# Editing a minibinder against a PA2169 family four-helix-bundle protein

This site on a PA2169 family four-helix-bundle protein from Brevundimonas poses a mixed chemical problem. Oily side chains, which favor burial, lie near charged and polar ones, which are costly to take out of water. A 64-residue minibinder has to accommodate both.

All structures and binding outcomes here are computed predictions, with nothing measured in a laboratory.

Target sequence: MSANSHDIKVLNSLIEDLIDCADGYRGASDQTNDPRYSQWFERRAAERLDIAEALKQEVRDRGGTPEDNGSILAKASRAFNGFTQAVLGSQKSVFEMVQNAEAKLKGQFENARNDQKLSATTRETIRRGLDQIIAAESDLAALSDYLDPHDQSADPHAPN

Starting binder: MSVKFTDETTDELEEAYNAAKAKLDRKAKEFGPGAFADYRDTELPQQKIVLDEAKRQRAERRAQ

Predicted complex (target, then binder):
């Protein structure tokens, strides 16, 4: 496999992961009634698609065809998620879904950054994307803490 | 089960399931059976169970 072909393959794998993550955020936005959180999720989705566009441009510059169908699996997961609980009796919270998608995305970018077969330009593009992913990490944790149930229930909580 | 599926929801779920399965089949052919294996082995079977219940309800409505 040529170096250019390897760069394209790695970039397209990351593009797929970014699109899936963005669709995860859009699904989270659709499932929340609070416009502060839905707006936050939509902003994160747009940021992930912006990173994907930078990687797509690198693929085009190398003569490749950018990946554009990564959202199919995330859309199916989102469509079924609420019904899975009702039929099977299990469900992941919206924030768990997003945290898992972000953790997987971060890991894939870290692995790709360390890939010594990649060209320097591709590694730099991946590094810039990873920096944006890391910058969002603390915001997601802060958002999860803000949703702590002290304020959401009509019932007073016993100590957790 | 207490959830009710509309015809519109059932159609949407069926389209999503079929698209997901088709992508998983393509990726397995291109990159080997390990590609997206977690999704294929866990999520897809759960989606199939949900879809089958939605289709069962649709069939009951149409047989009335």
């Amino acid at each position: 496999m040529s170096a250019n072909s390897h760069d394209i393959k790695v970039l397209n794998s990351l593009i797929e992961d970014l699109i899936d993550c963005a669709d995860g955020y859009r699904g989270a936005s659709d499932q929340t009634n609070d416009p502060r959180y839905s707006q936050w999720f939509e902003r994160r989705a747009a940021e992930r698609l912006d990173i994907a566009e930078a990687l797509k441009q690198e693929v085009r510059d190398r003569g490749g065809t950018p990946e554009d169908n990564g959202s199919i699996l995330a859309k199916a997961s989102r469509a079924f998620n609420g019904f899975t609980q009702a039929v099977l009796g299990s469900q992941k919270s919206v924030f768990e879904m997003v945290q898992n998608a972000e953790a997987k995305l971060k890991g894939q970018f870290e692995n790709a950054r360390n890939d010594q077969k990649l060209s320097a330009t591709t590694r730099e593009t991946i590094r810039r994307g990873l920096d944006q992913i890391i910058a969002a990490e603390s915001d997601l944790a802060a958002l999860s803490d803000y949703l702590d149930p002290h304020d959401q229930s009509a019932d007073p909580h016993a100590p957790n | 089960m207490s959830v009710k599926f509309t015809d519109e929801t059932t159609d949407e779920l069926e389209e999503a399931y079929n698209a997901a399965k088709a992508k998983l089949d393509r990726k397995a052919k291109e990159f080997g059976p390990g590609a997206f294996a977690d999704y294929r082995d866990t999520e897809l079977p759960q989606q199939k169970i949900v879809l089958d219940e939605a289709k069962r309800q649709r069939a009951e409505r149409r047989a009335q």

Each variant edits the best design so far, and its edits carry forward only if it ranks higher.

## Leucine 13 to methionine, phenylalanine 36 to histidine, isoleucine 49 to valine

The binder's Leu13 touches target Ala79, Phe80 and Phe83, its loop residue Phe36 meets target Glu16 and Leu73, and its Ile49 meets target Leu88. The variant ranks about level with the start. Met13 loses target Ala79, His36 hydrogen-bonds to target Asp17, and Val49 keeps its partner, so gains and losses may cancel.

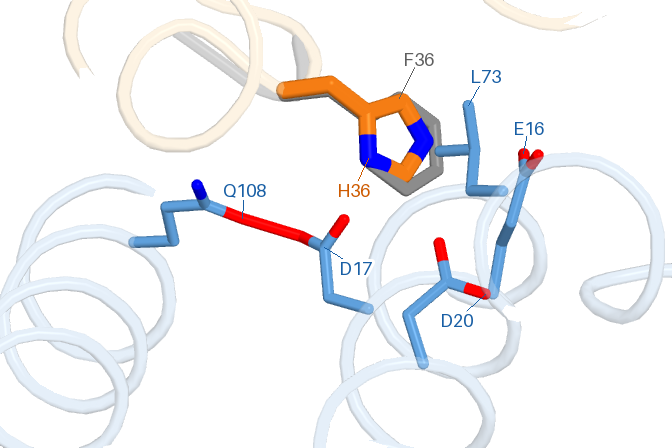
Phenylalanine 36 to histidine, overlaid near target Glu16, Asp17 and Leu73, with the old side chain gray, the new orange and target residues blue. Each close-up shows one of several predicted models, with close polar atoms joined by dashes; only those that persist from model to model count as bonds in the text.

## Aspartate 38 to asparagine, glutamate 43 to arginine, valine 50 to isoleucine

In the binder's second helix, Asp38 lacks a steady partner, Glu43 hydrogen-bonds to target Ser77, and Val50 touches target Phe80, Phe83, Thr84 and Val87. The modelled interface improves, and all three edits stay.

Asn38 hydrogen-bonds to target Asp20, Arg43 forms a salt bridge with it, and Ile50 reaches target Leu88. Removing two negative charges near an acidic surface plausibly helps, though the individual contributions are not separated here.

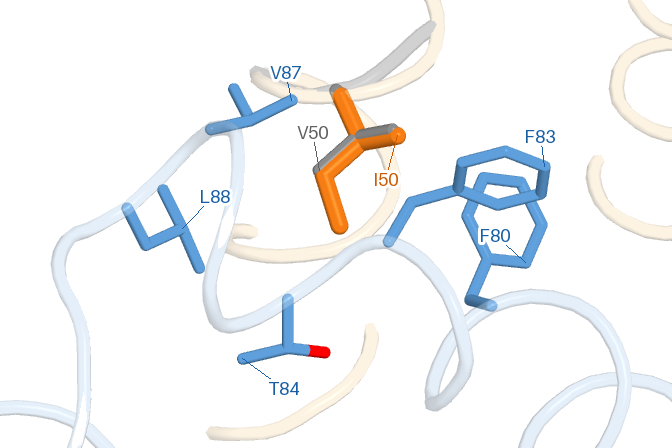
Valine 50 to isoleucine, overlaid near target Phe80, Phe83, Val87 and Leu88.

## Glutamine 47 to tyrosine

Gln47, in the binder's second helix, rests against target Phe80. Its replacement ranks worse. Tyr47 adds contacts with target Ala76 and Ser77, but binder Ile50 loses target Leu88, suggesting that the ring disturbs neighboring packing.

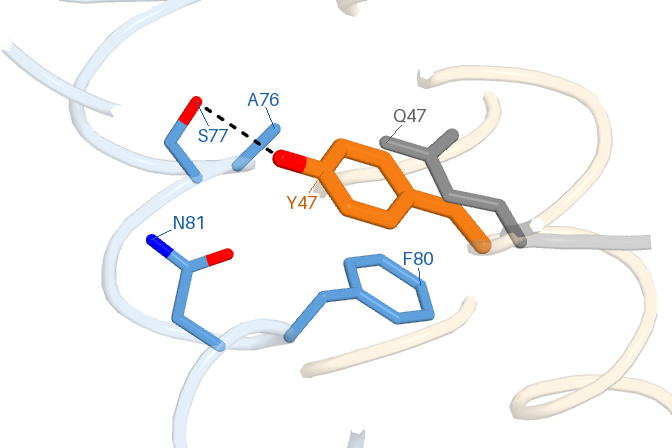
Glutamine 47 to tyrosine beside target Ala76, Ser77 and Phe80.

## Threonine 42 to leucine, arginine 43 to asparagine, glutamine 47 to isoleucine

Binder Thr42 grazes target Asn100 and Lys104, while Arg43 engages target Asp20 and Ser77, and Gln47 meets target Phe80. This variant ranks far lower. It cannot be placed reliably on the target, perhaps partly because asparagine cannot form the salt bridge.

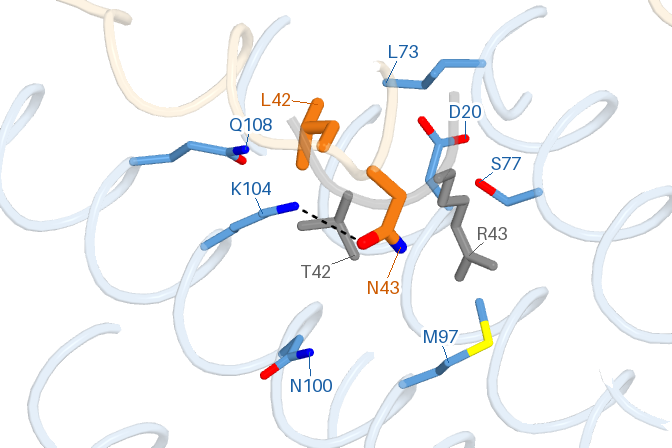
Arginine 43 to asparagine and threonine 42 to leucine near target Asp20 and Lys104.

## Alanine 16 to valine, phenylalanine 31 to methionine, asparagine 38 to glycine

Binder Ala16 touches target Ala76, Phe31 touches target Lys9, and Asn38 hydrogen-bonds to target Asp20. The combination underperforms in silico. Val16 adds target Lys75 and Phe80, Met31 switches to target Gln108, and Gly38 has no lasting contact. Losing asparagine's interactions may outweigh the added packing.

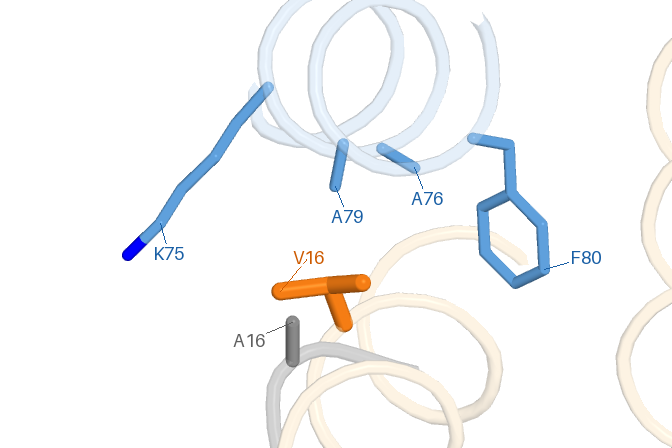
Alanine 16 to valine beside target Lys75, Ala76 and Phe80.

## Phenylalanine 36 to glutamine, tyrosine 39 to arginine, isoleucine 49 to phenylalanine

Binder Phe36 lies against target Glu16 and Leu73, Tyr39 hydrogen-bonds to the target backbone at Leu73 and Ser77, and Ile49 touches target Leu88. The modelled interface deteriorates sharply. No dependable bound arrangement emerges, possibly because two central aromatic rings are gone.

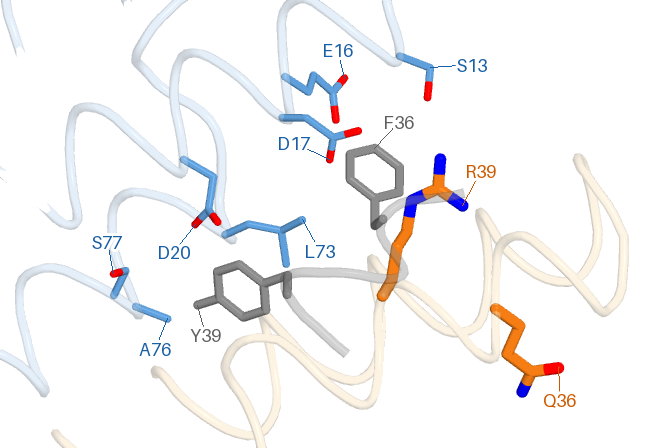
Tyrosine 39 to arginine and phenylalanine 36 to glutamine, overlaid on the earlier pose near target Glu16, Leu73 and Ser77.

## Leucine 24 to tyrosine, alanine 37 to leucine, aspartate 41 to threonine

Binder Leu24 contacts target Leu73, Ala37 brushes target Gln108, and Asp41 forms a salt bridge with target Lys104. The result ranks lower. Tyr24 keeps its partner, while Leu37 and Thr41 only skim the target. The lost bridge may contribute, as may binder Tyr39 and Ile50 each losing an interaction.

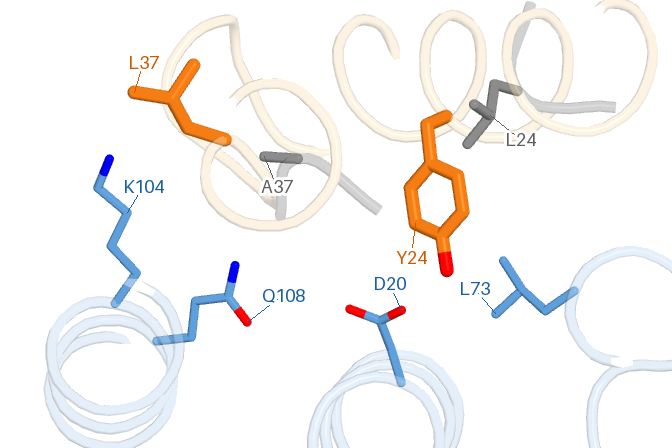
Leucine 24 to tyrosine and alanine 37 to leucine near target Leu73, Lys104 and Gln108.

## Alanine 16 to glycine, phenylalanine 31 to leucine, glutamine 47 to phenylalanine

The original binder residues touch target Ala76, Lys9 and Phe80, respectively. The variant ranks far worse, and its placement is uncertain. Glycine may loosen the first helix, and a ring at position 47 may again fit poorly.

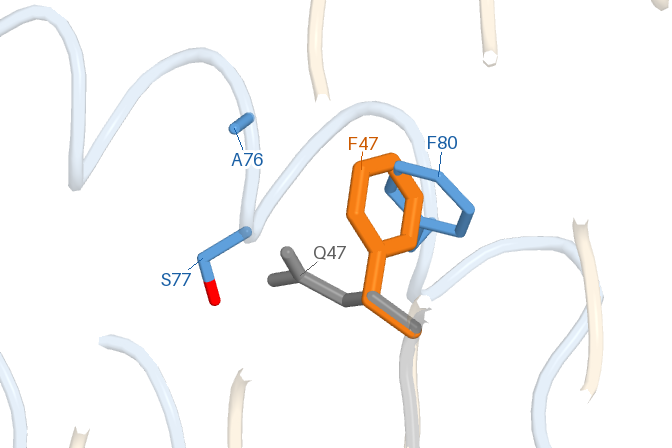
Glutamine 47 to phenylalanine, overlaid on the earlier pose near target Ala76, Ser77 and Phe80.

## Phenylalanine 5 to leucine, phenylalanine 36 to asparagine, tyrosine 39 to arginine

Phe5, in the binder's opening loop, covers target Phe83 and Val87, while Phe36 and Tyr39 both meet target Leu73. These edits underperform badly in silico. With no trustworthy pose to inspect, lost aromatic packing is only a plausible explanation.

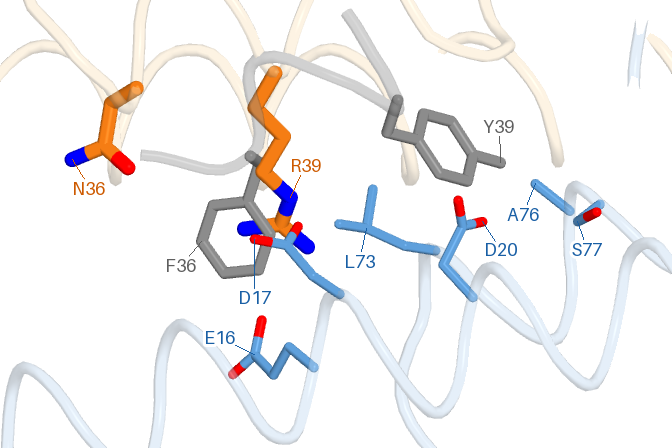
Tyrosine 39 to arginine and phenylalanine 36 to asparagine, overlaid on the earlier pose near target Leu73 and Ser77.

## Arginine 43 to phenylalanine

Binder Arg43 pairs with target Asp20 and hydrogen-bonds to target Ser77. The edit ranks worse. Phe43 only grazes target Gly24 and Ala101, which suggests that bulk cannot replace arginine's charge and hydrogen bonds.

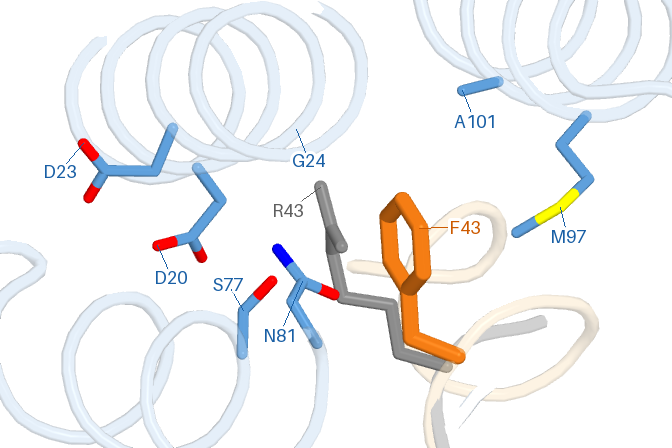
Arginine 43 to phenylalanine near target Asp20, Gly24, Ser77 and Ala101.

## Aspartate 25 to glutamate, phenylalanine 31 to tyrosine, alanine 35 to tyrosine

Binder Asp25 and Ala35 have no steady partners, and Phe31 touches target Lys9. This variant ranks higher and becomes the best design so far. Glu25 remains unengaged, Tyr31 keeps target Lys9, and the loop's Tyr35 reaches target Ser13. The wider footprint may explain the gain.

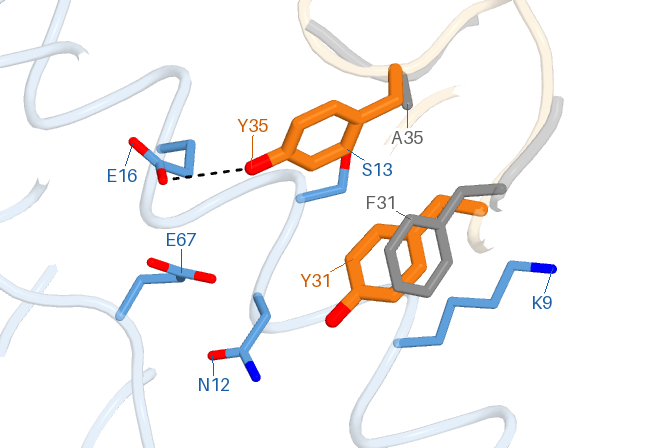
Alanine 35 to tyrosine and phenylalanine 31 to tyrosine beside target Lys9, Asn12 and Ser13.

## Lysine 23 to phenylalanine

Lys23, in the binder's first helix, now forms a salt bridge with target Glu67 and lies against target Ile72 and Leu73. The ranking is essentially unchanged, so lysine stays. Phe23 keeps both hydrophobic contacts, suggesting the bridge is dispensable.

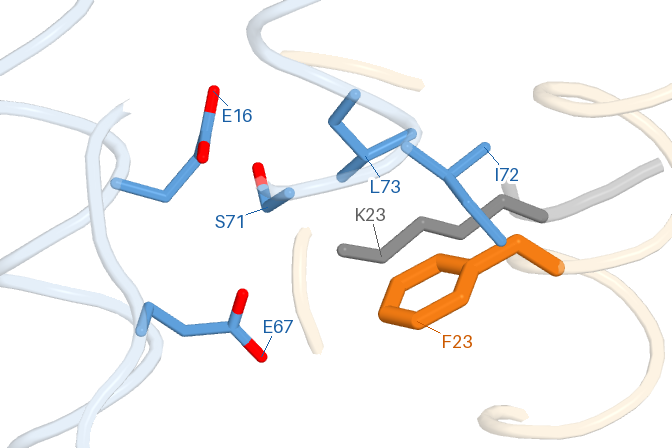
Lysine 23 to phenylalanine near target Glu67, Ile72 and Leu73.

## Methionine 1 to glutamine, arginine 26 to phenylalanine, glutamine 46 to tryptophan, leucine 51 to tyrosine

Binder Met1 brushes target Ala86 and Val87, Arg26 grazes target Ile72, Gln46 touches target Leu88, and Leu51 touches target Phe80. The variant ranks far lower than the best design so far. Its position on the target is unresolved, perhaps because the bulky rings crowd the hydrophobic patch.

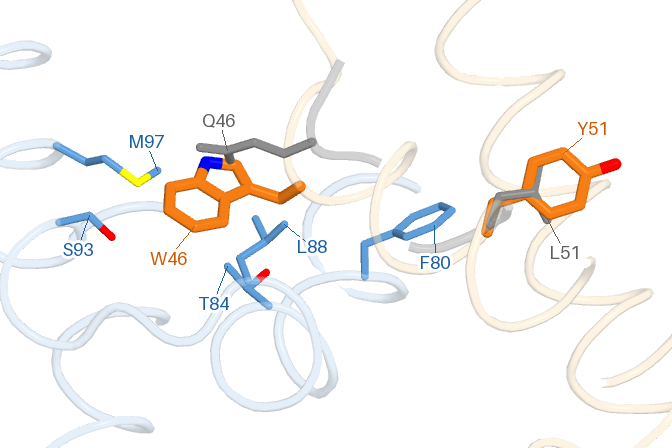
Glutamine 46 to tryptophan and leucine 51 to tyrosine, overlaid on the earlier pose near target Phe80 and Leu88.

## Valine 3 to lysine, threonine 9 to aspartate, glutamate 15 to glutamine, lysine 23 to phenylalanine

Binder Val3 touches target Phe83 and Ala86, Thr9 touches target Phe83, Glu15 is unengaged, and Lys23 meets target Glu67, Ile72 and Leu73. Together the edits outperform the best design so far in silico and are kept.

Lys3 and Asp9 retain the old contacts, and Gln15 stays free. Phe23 trades target Glu67 for Asn69, and binder Tyr39 gains target Asp20. These small changes do not single out a cause.

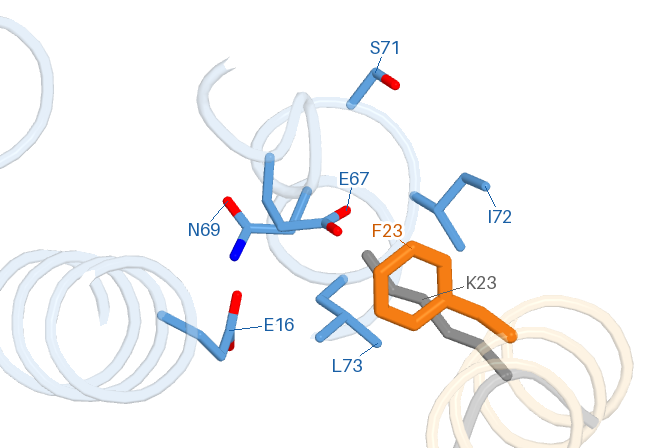
Lysine 23 to phenylalanine near target Asn69, Ile72 and Leu73.

## Phenylalanine 23 to glutamate

Binder Phe23 rests on target Asn69, Ile72 and Leu73. Glutamate ranks better and carries forward. Glu23 still touches target Ile72 and Leu73 but gains no partner, so the contacts do not explain the improvement.

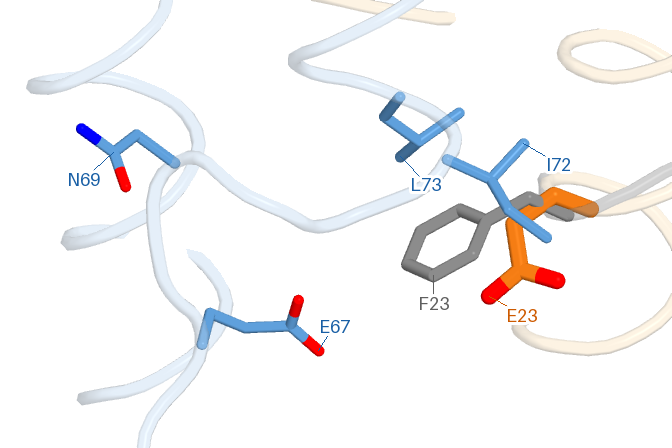
Phenylalanine 23 to glutamate near target Asn69, Ile72 and Leu73.

## Phenylalanine 36 to glutamate, asparagine 38 to aspartate, threonine 42 to isoleucine, isoleucine 50 to valine

Binder Phe36 now lies along target Asn12, Ser13 and Glu16, Asn38 and Thr42 meet target Lys104, and Ile50 covers the hydrophobic patch. The modelled interface deteriorates greatly.

Glu36 pairs with target Lys104, Asp38 and Ile42 disengage, and Val50 loses target Thr84 and Leu88. Binder Tyr35 also loses target His6, Lys9 and Val10. Added negative charge may displace the loop.

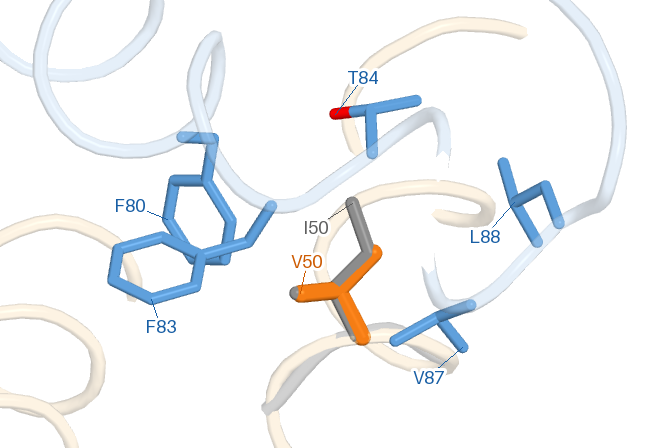
Isoleucine 50 to valine, overlaid near target Phe80, Thr84 and Leu88.

## Asparagine 38 to aspartate

Binder Asn38 touches target Asp17 and hydrogen-bonds to target Gln108 and to the backbone of target Lys104. This edit alone ranks far worse. Asp38 forms a salt bridge with target Lys104 but sits close to target Asp17. Repulsion and the lost amide hydrogen bonds probably outweigh the bridge.

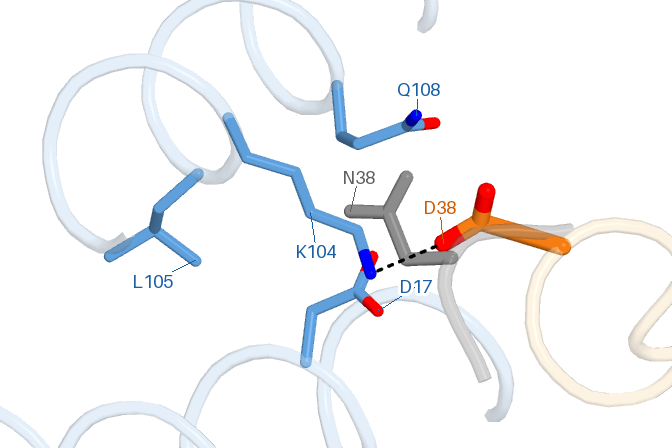
Asparagine 38 to aspartate beside target Asp17, Lys104 and Gln108.

## Leucine 13 to aspartate, alanine 16 to glutamate, phenylalanine 36 to tryptophan, tyrosine 39 to arginine

Binder Leu13 touches target Phe80 and Phe83, Ala16 meets target Ala76, Phe36 lies around target Ser13, and Tyr39 engages target Asp20, Leu73 and Ser77. The variant ranks far lower, with no reliable placement. Putting charges against oily surfaces is one likely cost.

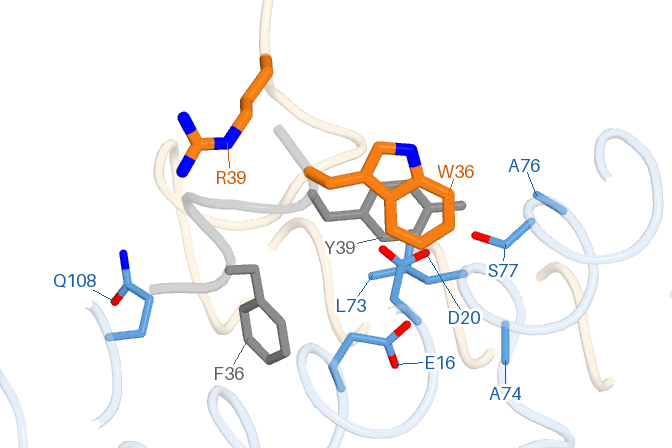
Phenylalanine 36 to tryptophan and tyrosine 39 to arginine, overlaid on the earlier pose near target Glu16, Asp20 and Leu73.

## What this target wants from a binder

The overall best design results from phenylalanine 23 to glutamate. It ranks far better than the start and has a confidently predicted interface.

Final binder: MSKKFTDEDTDELEQAYNAAKAELERKAKEYGPGYFANYRDTRLPQQKIILDEAKRQRAERRAQ

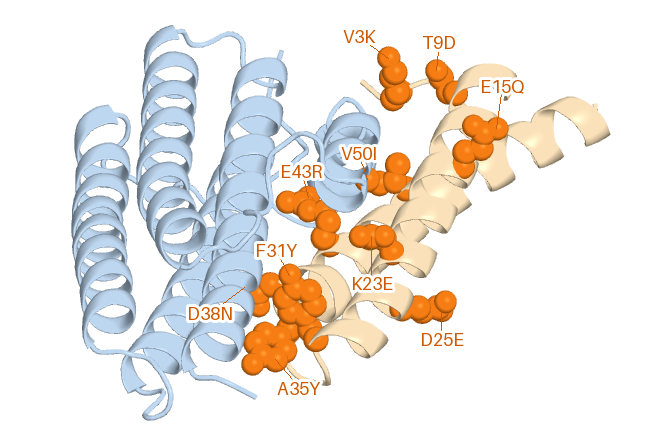
The final complex, with the target pale blue, the binder pale orange and side chains that differ from the start as orange spheres.

The predictions favor hydrophobic binder residues, including Phe5, Leu13 and Ile50, covering the target's Phe80, Phe83, Val87 and Leu88. They also favor aromatics at binder positions 31, 35, 36 and 39, although no variant isolates these or the hydrophobic positions.

The clearest preferences lie near target Asp17 and Asp20: a neutral amide at binder position 38 and arginine at 43. Glutamate is favored at 23, for unclear reasons. The predictions disfavor aspartate at 38 and tyrosine at 47, and every combination containing arginine at 39 ranks far worse.